# Antibody swaps at the PAZ domain of rice argonaute 3

The target was the PAZ domain of protein argonaute 3 from Oryza sativa subsp. japonica.

Target sequence: SVLDLVKTMKFMEYPLLEDQLKKLNNALKGLCVTVSHRKTEEKYTVKGLTDKPADQITFKDSKSGQTTKLIEYYKETYKKEIEHPMLPCLDLSKSKSKQNYVPIEFCNIPE

Starting antibody Fv, numbered sequentially along each chain: VH: EVQLVQSGAEVKKPGSSVKVSCKASGGKLKNYYISWVRQAPGQGLEWMGGISLFYDITNYAQKFQGRVTITADESTSTAYMELSSLRSEDTAVYYCARRALFSREDSESWGQGTLVTVSS VL: NFMLTQPHSVSESPGKTVTISCTRSSGSIGKYAVYWYQQRPGSAPTTVIYRNNKRPSGVPDRFSGSIDSSSNSASLTISGLKTEDEADYYCQSFDPSRQIYVFGGGTKLTVL

Folding the sequences together gives this model.
């Protein structure tokens, strides 16, 4: 899984410095991944890591216009509790108009 | 808003051990690096060691190597620091502190401190 | 191993500016994050500067941090000193060779 790959990239200082975050981002950028929280075999290209951890990401719900927390969206929509909320998400967006941020723990590298 | 609540003060005899606990009120413990810091009366802050459950690593300052053991239990959201072979010089307030592993924003919290008195 | 050296004490009048230095004895000060902590008597330390020059929410903007590569030091600057700023101040940085954190010796700030 992508989570296992992230765990192999041990850094020396905590929290990670900007240079270390850039190294992590570069290692993940361009990977082809599948997601486990949806019933799809669709493959996505990793654009990078989000700037904020999963528990600090919000977006506007297009139907209600209200600001929604990503962790609450996953709990309500997919019935999934995020185990690692302080990790950034992967940006799996196909375009700027189709934002798609997925917690790393739901991302897998296909065989 | 996150609180780290430490166990109560302890009085110990030389040669014994003490185990101080640090319970977090929020967040998964595995998302943080947990440090232990002590302060003897009238003295400065002294970093003792730390742990990351995510990376499965534990680090100790050389001064405490062999006498300190730092552990954590995700299921109870509690970190522990055990100091053995206690001496009078180990009389101090012991603090836990934590930082998120992957945050660009301030994420640091400190416990209230635990006074450990080592006397005969 | 390296040391972080701070002056033992500094004092200054209300309304003035004080700078507390933190000099790293080996390795580059700018390569690893510097944190600054304020500790009032009887209390746990609180972060006033993280990652060299950033302020946590609630810390007044009169607190600032900086790095000077030429002297291999970090500085905490407190402008517009108030009597409530009287406290002990500690810097902290990382030792990559031992994978540990190191505190400076601390500086007692007196506001007269």
């Amino acid at each position: 899984s992508v989570l296992d790959l992230v765990k192999t990239m041990k850094f020396m200082e905590y929290p990670l410095l900007e240079d270390q975050l850039k190294k992590l981002n570069n290692a993940l950028k361009g990977l082809c991944v599948t997601v486990s929280h949806r019933k799809t075999e669709e493959k996505y290209t990793v654009k990078g890591l989000t700037d904020k951890p999963a528990d600090q990401i919000t977006f506007k719900d297009s139907k209600s216009g209200q600001t929604t927390k990503l962790i609450e969206y996953y709990k309500e929509t997919y019935k999934k509790e995020i185990e690692h909320p302080m990790l950034p998400c992967l940006d799996l967006s196909k375009s700027k108009s189709k934002q798609n941020y997925v917690p790393i723990e739901f991302c897998n590298i296909p065989e | 808003e996150v609180q780290l609540v430490q166990s109560g003060a302890e009085v110990k005899k030389p040669g014994s051990s003490v185990k101080v606990s640090c319970k977090a009120s929020g967040g998964k413990l595995k998302n943080y690096y947990i440090s232990w810091v002590r302060q003897a009366p009238g003295q400065g802050l002294e970093w003792m060691g730390g742990i990351s459950l995510f990376y499965d690593i534990t680090n100790y300052a050389q001064k405490f190597q062999g006498r300190v053991t730092i552990t954590a239990d995700e299921s109870t959201s509690t970190a522990y620091m055990e100091l053995s072979s206690l001496r009078s010089e180990d009389t101090a307030v012991y603090y836990c502190a934590r930082r998120a592993l992957f945050s660009r924003e301030d994420s640091e919290s400190w416990g209230q401190g635990t006074l450990v008195t080592v006397s005969s | 191993n390296f040391m972080l050296t701070q002056p033992h004490s500094v004092s200054e009048s209300p309304g003035k500016t004080v700078t507390i230095s933190c000099t790293r004895s080996s390795g580059s000060i700018g390569k690893y994050a510097v944190y600054w902590y304020q500790q009032r008597p009887g209390s746990a330390p609180t972060t006033v500067i993280y990652r060299n020059n950033k302020r946590p929410s609630g810390v007044p903007d009169r607190f600032s941090g900086s790095i000077d590569s030429s002297s291999n030091s970090a500085s905490l600057t407190i402008s517009g000193l108030k009597t409530e700023d009287e406290a002990d101040y500690y810097c902290q940085s990382f030792d990559p060779s031992r994978q540990i954190y190191v505190f400076g010796g601390g500086t007692k700030l007196t506001v007269l």

Every structure and binding outcome described here came from computational prediction, and none was measured.

## The loops facing target Met12 to Leu16

The first mutant carried light F94A and ranked lower than the starting design. Light Phe94, in CDR3, had rested against target Met12 and Glu13. Alanine probably left too little surface to cover them, although the prediction gave no reliable pose in which to check this. The starting design remained the parent, the best design so far and the basis for the next mutant.

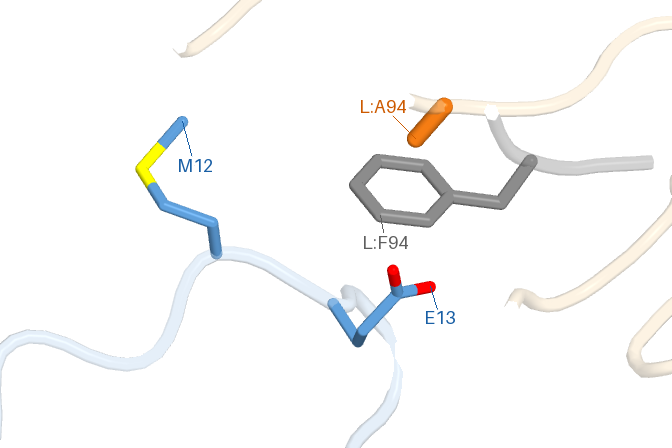
Light F94A beside target Met12 and Glu13, with the old side chain in gray, the new one in orange and target residues in blue. In every panel, a dashed line is a polar contact in that particular model; only those that persist from model to model count as bonds in the text.

Heavy L101F was also disfavored by the calculation. Heavy Leu101, in CDR3, had lain against target Tyr14 while its backbone hydrogen-bonded to that of target Leu16. Phenylalanine kept the position hydrophobic but replaced a branched side chain with a flat ring. The mutant could not be placed with confidence, so the cause of the loss stayed unclear.

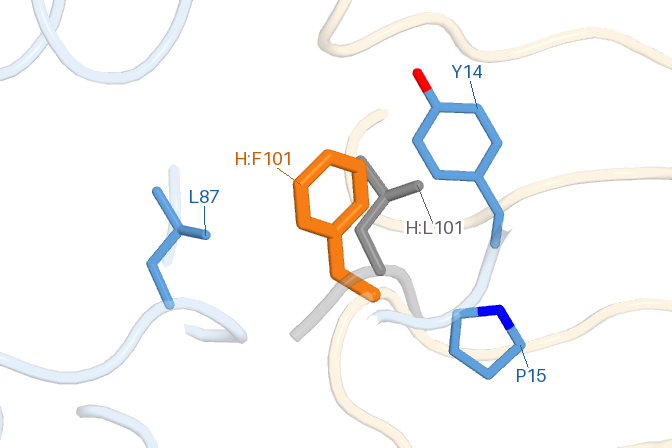
Heavy L101F with target Tyr14, Pro15 and Leu87.

Pairing heavy F54L with light R51Y brought a large predicted loss. Heavy Phe54, in CDR2, had filled a largely nonpolar patch formed by target Leu3, Val6, Lys7, His84 and Leu87. Light Arg51, in its own chain's CDR2, had hydrogen-bonded to the backbone of target Leu16. Leucine may have underfilled the patch, and tyrosine may have missed the bond, but no dependable pose emerged and neither swap was tested alone.

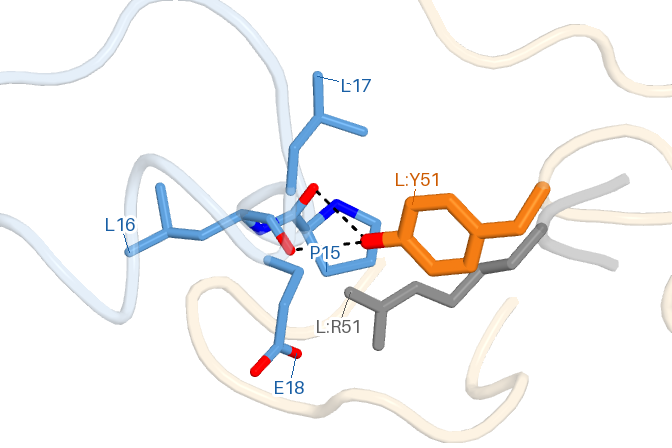
Light R51Y near target Pro15, Leu16, Leu17 and Glu18.

The next mutant combined heavy K30S, L101Q and F102G, and its rank was about unchanged. In CDR1, heavy Ser30 gave up the lysine's salt bridge to target Glu83 and only grazed target His84. Heavy Gly102 lacked the ring that had packed against target Leu16 and Leu87. Meanwhile, heavy Gln101 hydrogen-bonded to target Tyr14, and other heavy residues picked up target Phe11 and Met12. These gains may have offset the losses, but the parent was kept.

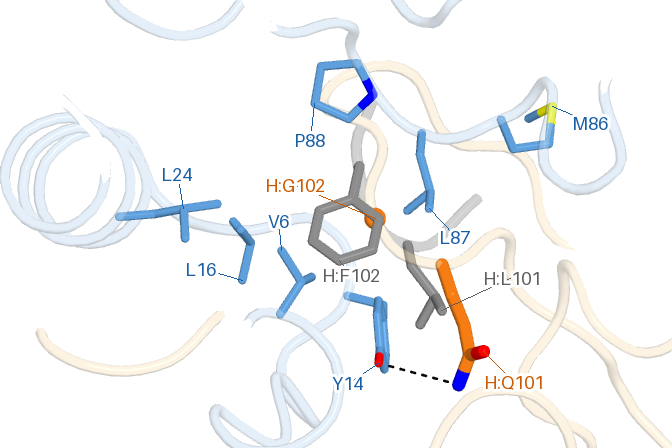
Heavy F102G and L101Q among target Tyr14, Leu16, Met86, Leu87 and Pro88.

With heavy R99Y, the modelled interface deteriorated. Heavy Arg99, in CDR3, had touched target Pro15 and hydrogen-bonded to the backbone of target Tyr14. A long, flexible arginine is well suited to reaching a backbone carbonyl, and a rigid tyrosine plausibly could not do the same. The mutant's own pose was too uncertain to confirm this.

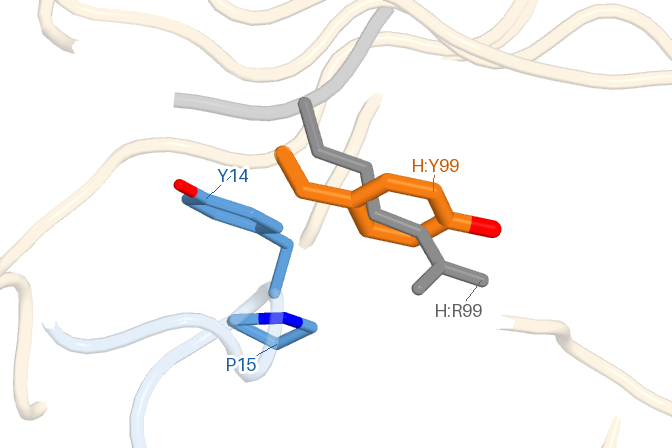
Heavy R99Y next to target Tyr14 and Pro15.

Light A33N, P96Y and Y101I together were predicted to be harmful. In the parent, light Ala33 in CDR1 used its backbone to bond with target Glu13, and light Pro96 in CDR3 leaned on target Met12. Light Tyr101 packed against target Glu13 and hydrogen-bonded to the backbone of target Tyr14. An isoleucine side chain cannot make such a bond, but with simultaneous swaps and no trustworthy pose, that was only one possible cause.

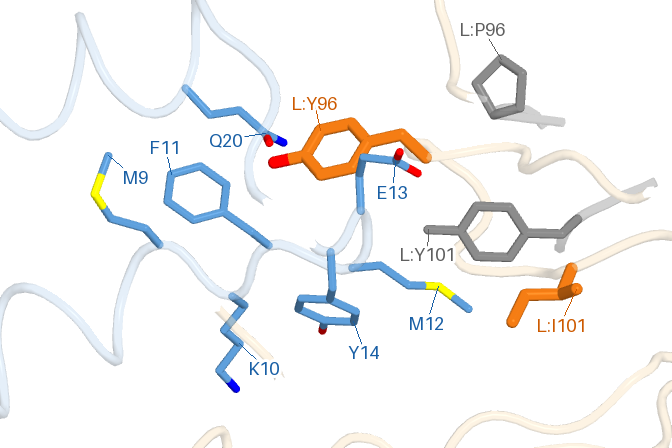
Light P96Y and Y101I around target Met12, Glu13 and Tyr14.

## Heavy CDR3 and its surroundings

A mutant bearing heavy L101Q, F102Y and E105F ranked lower. It altered the side chains that had met target Tyr14, Leu16 and Leu87, and it removed the charge of heavy Glu105, which had only brushed target Gln56. The new contacts could not be read reliably. Heavy L101Q had already appeared in a neutral combination, so it was not an obvious culprit.

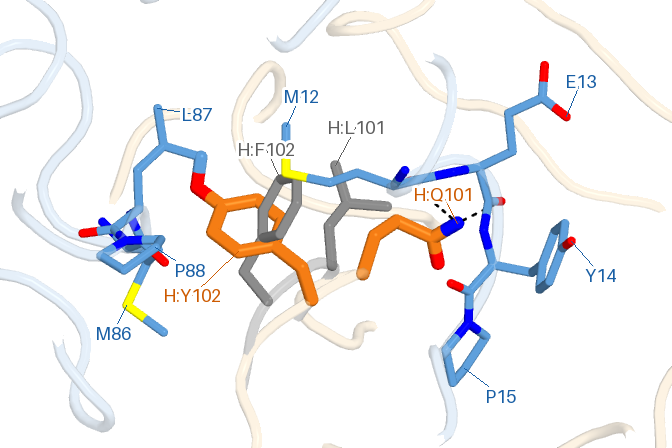
Heavy F102Y and L101Q with target Tyr14, Pro15, Met86 and Leu87.

On its own, heavy E105F was strongly disfavored. The glutamate's faint contact with target Gln56 did not explain so large an effect, and the mutant had no well-defined placement. Perhaps the acidic side chain supported the loop's shape or balanced nearby charges. A residue can matter to a prediction while hardly meeting the target.

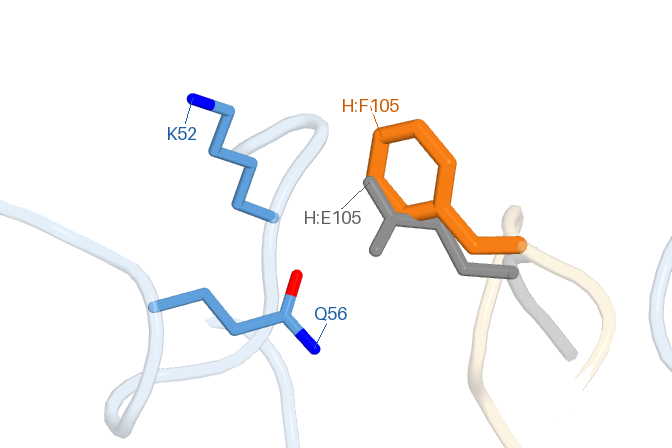
Heavy E105F near target Lys52 and Gln56.

Heavy S103F gave a predicted gain. Heavy Ser103 had scarcely reached target Pro15, whereas the phenylalanine lay against target Asp51, Lys52, Pro53 and Pro88. Proline rings and the carbon stem of a lysine offer good surfaces for an aromatic ring. This added packing apparently outweighed the loss of a salt bridge between heavy Arg104 and target Asp51. The mutant became the parent.

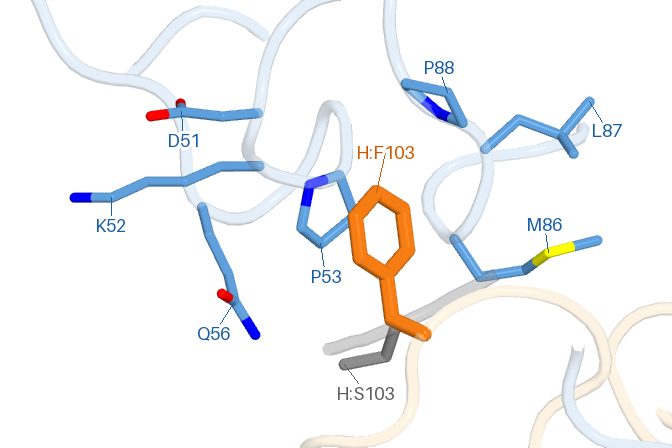
Heavy S103F with target Asp51, Lys52, Pro53 and Pro88.

When heavy L101Y and light Q99K were added to that parent, the modelled interface deteriorated. In light CDR3, Gln99 had just skimmed target Met12, while the lysine formed a salt bridge with target Glu13 and packed against Tyr14. However, the whole pose shifted. Heavy Tyr101 made only glancing contacts and lacked the backbone bond to target Leu16, and heavy Phe54 let go of target Leu3 and Val6. The new charge pair seemingly did not repay these losses, and the mutant was dropped.

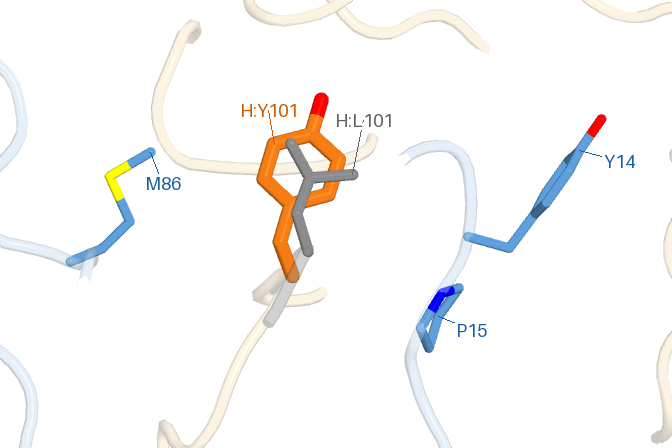
Heavy L101Y beside target Tyr14, Pro15 and Met86.

## The side chains around target Met12, Glu13 and Tyr14

Heavy L101Y was then combined with heavy Y55F and light Y32N, and the modelled interface improved. This time heavy Tyr101 kept the backbone bond to target Leu16 and the packing against Tyr14, and it also reached target Met86. In CDR2, heavy Phe55 retained the backbone bond to target Lys10 and added target Phe11, a fitting neighbor for a nonpolar ring. In light CDR1, Asn32 hydrogen-bonded to target Glu13, where the tyrosine had only packed.

All three swaps passed into the new parent, and none could be credited separately. The opposite outcomes of the mutants containing heavy L101Y suggested that the accompanying swaps mattered.

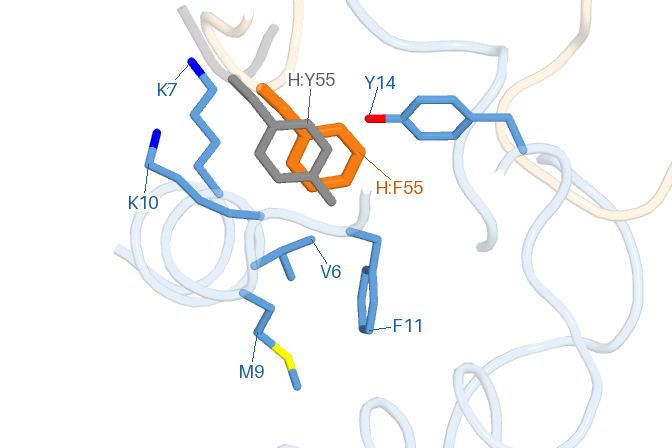
Heavy Y55F among target Lys7, Lys10, Phe11 and Tyr14.

Heavy N59L with light F94W was predicted to be harmless, with no clear gain. Light Trp94 covered target Met12 and Glu13 as phenylalanine had, which, alongside the alanine result, suggested that an aromatic ring suited this spot. In CDR2, heavy Leu59 made less contact with target Met12 than asparagine had. Elsewhere, heavy Asn31 gained hydrogen bonds to target Glu83 and His84, while heavy Phe102 lost target Leu21. Neither swap was retained.

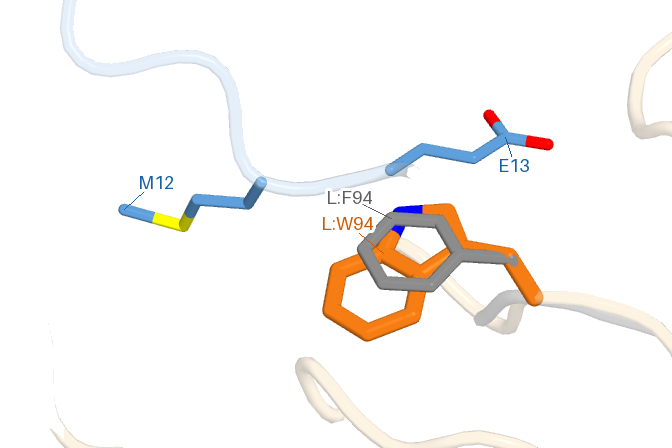
Light F94W against target Met12 and Glu13.

The mutant with heavy Y33A and light Q99K ranked slightly higher. In CDR1, heavy Ala33 still touched target Tyr14, and heavy Ser52 now hydrogen-bonded to that residue, possibly because removing the binder's ring made room. Light Lys99 lay against target Met12, as the glutamine had in the parent, without the salt bridge seen earlier. The small gain could not be assigned to either swap, and both were carried forward.

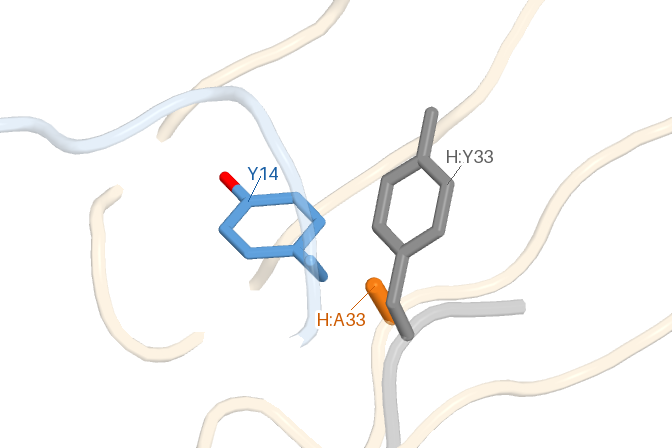
Heavy Y33A beside target Tyr14.

A large predicted loss followed from heavy S52F, in CDR2. The phenylalanine packed against target Met12 and Tyr14 but could not replace the serine's hydrogen bond to Tyr14. Nearby, heavy Phe55 lost both its backbone bond to target Lys10 and its contact with Tyr14. Although heavy Ser35 picked up a bond to target Tyr14, the bulky ring seemed to have disturbed a closely fitted corner.

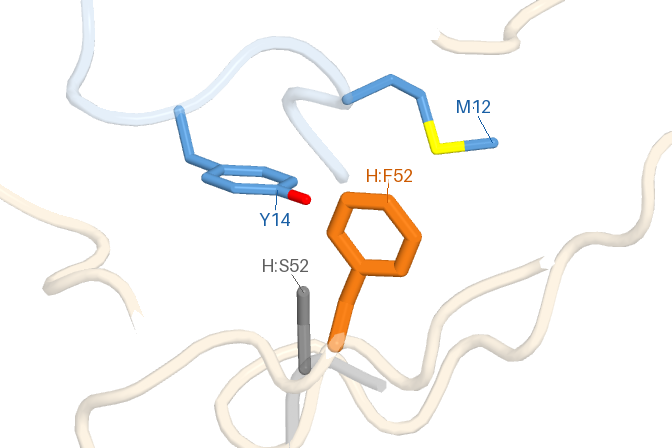
Heavy S52F with target Met12 and Tyr14.

Heavy S52V together with heavy F54Q was disfavored by the calculation. Heavy Val52 touched target Tyr14 without a hydrogen bond. Heavy Gln54 bonded to target Lys7 and His84 but left Leu3, Val6 and Leu87. Heavy Phe55 took over those nonpolar residues and gave up target Lys10 and Phe11. This suggested that the patch preferred a hydrophobic partner, although either swap could have caused the drop.

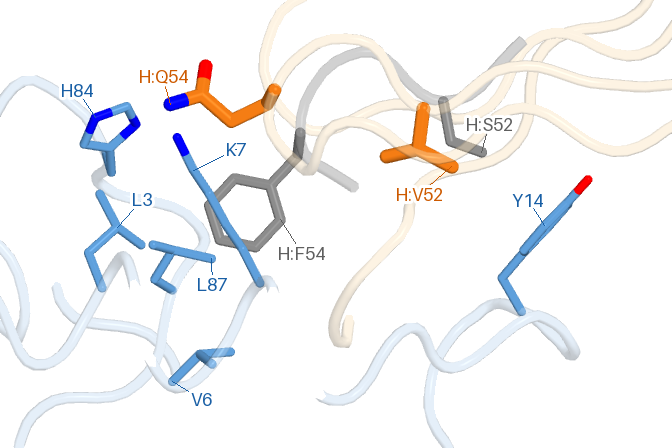
Heavy F54Q and S52V with target Leu3, Val6, Lys7, Tyr14, His84 and Leu87.

Heavy Y101I left the ranking essentially where it was. Like tyrosine, isoleucine packed against target Tyr14 and preserved the backbone bond to target Leu16, while neighboring loop residues traded some contacts. The position thus appeared to accept either a ring or a branched chain in this setting, so size alone did not explain the earlier phenylalanine result. The parent kept its tyrosine.

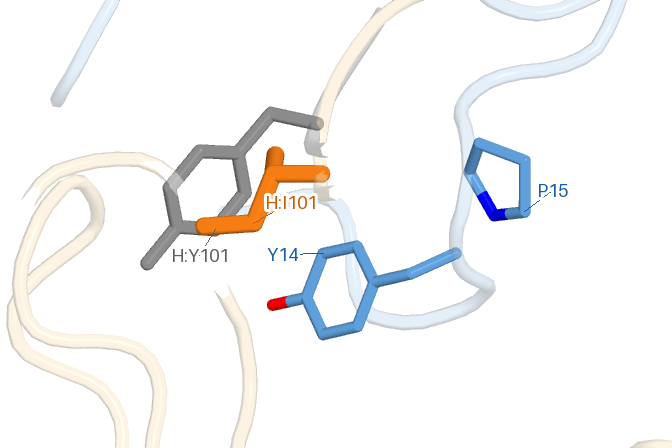
Heavy Y101I next to target Tyr14 and Pro15.

## The interface as a whole

The best design carried heavy Y33A, Y55F, L101Y and S103F, with light Y32N and Q99K. It ranked far higher than the starting design, and its interface was predicted with moderate confidence.

Final sequence: VH: EVQLVQSGAEVKKPGSSVKVSCKASGGKLKNYAISWVRQAPGQGLEWMGGISLFFDITNYAQKFQGRVTITADESTSTAYMELSSLRSEDTAVYYCARRAYFFREDSESWGQGTLVTVSS VL: NFMLTQPHSVSESPGKTVTISCTRSSGSIGKNAVYWYQQRPGSAPTTVIYRNNKRPSGVPDRFSGSIDSSSNSASLTISGLKTEDEADYYCQSFDPSRKIYVFGGGTKLTVL

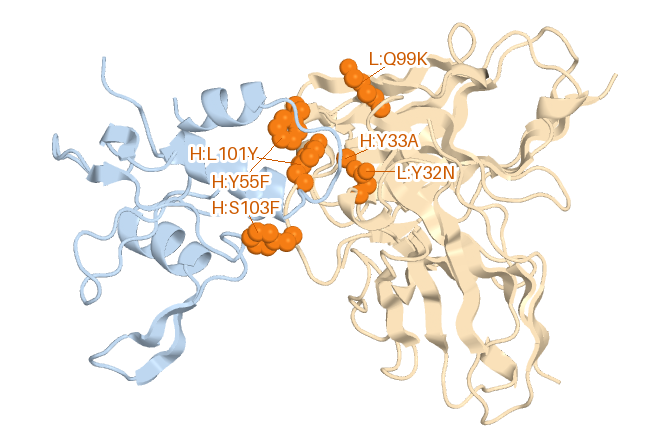
The whole final complex, with the target in pale blue, the binder in pale orange and the side chains that differ from the start as orange spheres.

The predictions favored aromatic cover for the target's nonpolar surfaces. Heavy Phe54 occupied the patch around target Leu3, Val6 and Leu87, heavy Phe55 met target Phe11 and Tyr14, and a ring at light position 94 covered target Met12 and Glu13. Heavy Phe103, against target Asp51 to Pro53, was the only gain traced to a single swap. Heavy Phe102 lay among target leucines, though glycine was tolerated there in one combination.

Along target Glu13 to Leu16, the favored designs offered hydrogen-bonding partners. Heavy Arg99, light Arg51 and light Tyr101 reached the target's backbone, while light Asn32 and the backbone of light Ala33 met target Glu13. Beside target Tyr14, the calculation preferred a small, polar serine at heavy position 52 and accepted alanine at heavy position 33. Leucine, isoleucine or tyrosine at heavy position 101 could each maintain the backbone pairing with target Leu16.

The single swaps that the predictions argued against were phenylalanine at heavy positions 52, 101 or 105, tyrosine at heavy position 99, and alanine at light position 94. Replacing heavy Phe54 with a smaller or polar side chain also looked worth avoiding, although that evidence came only from combined swaps.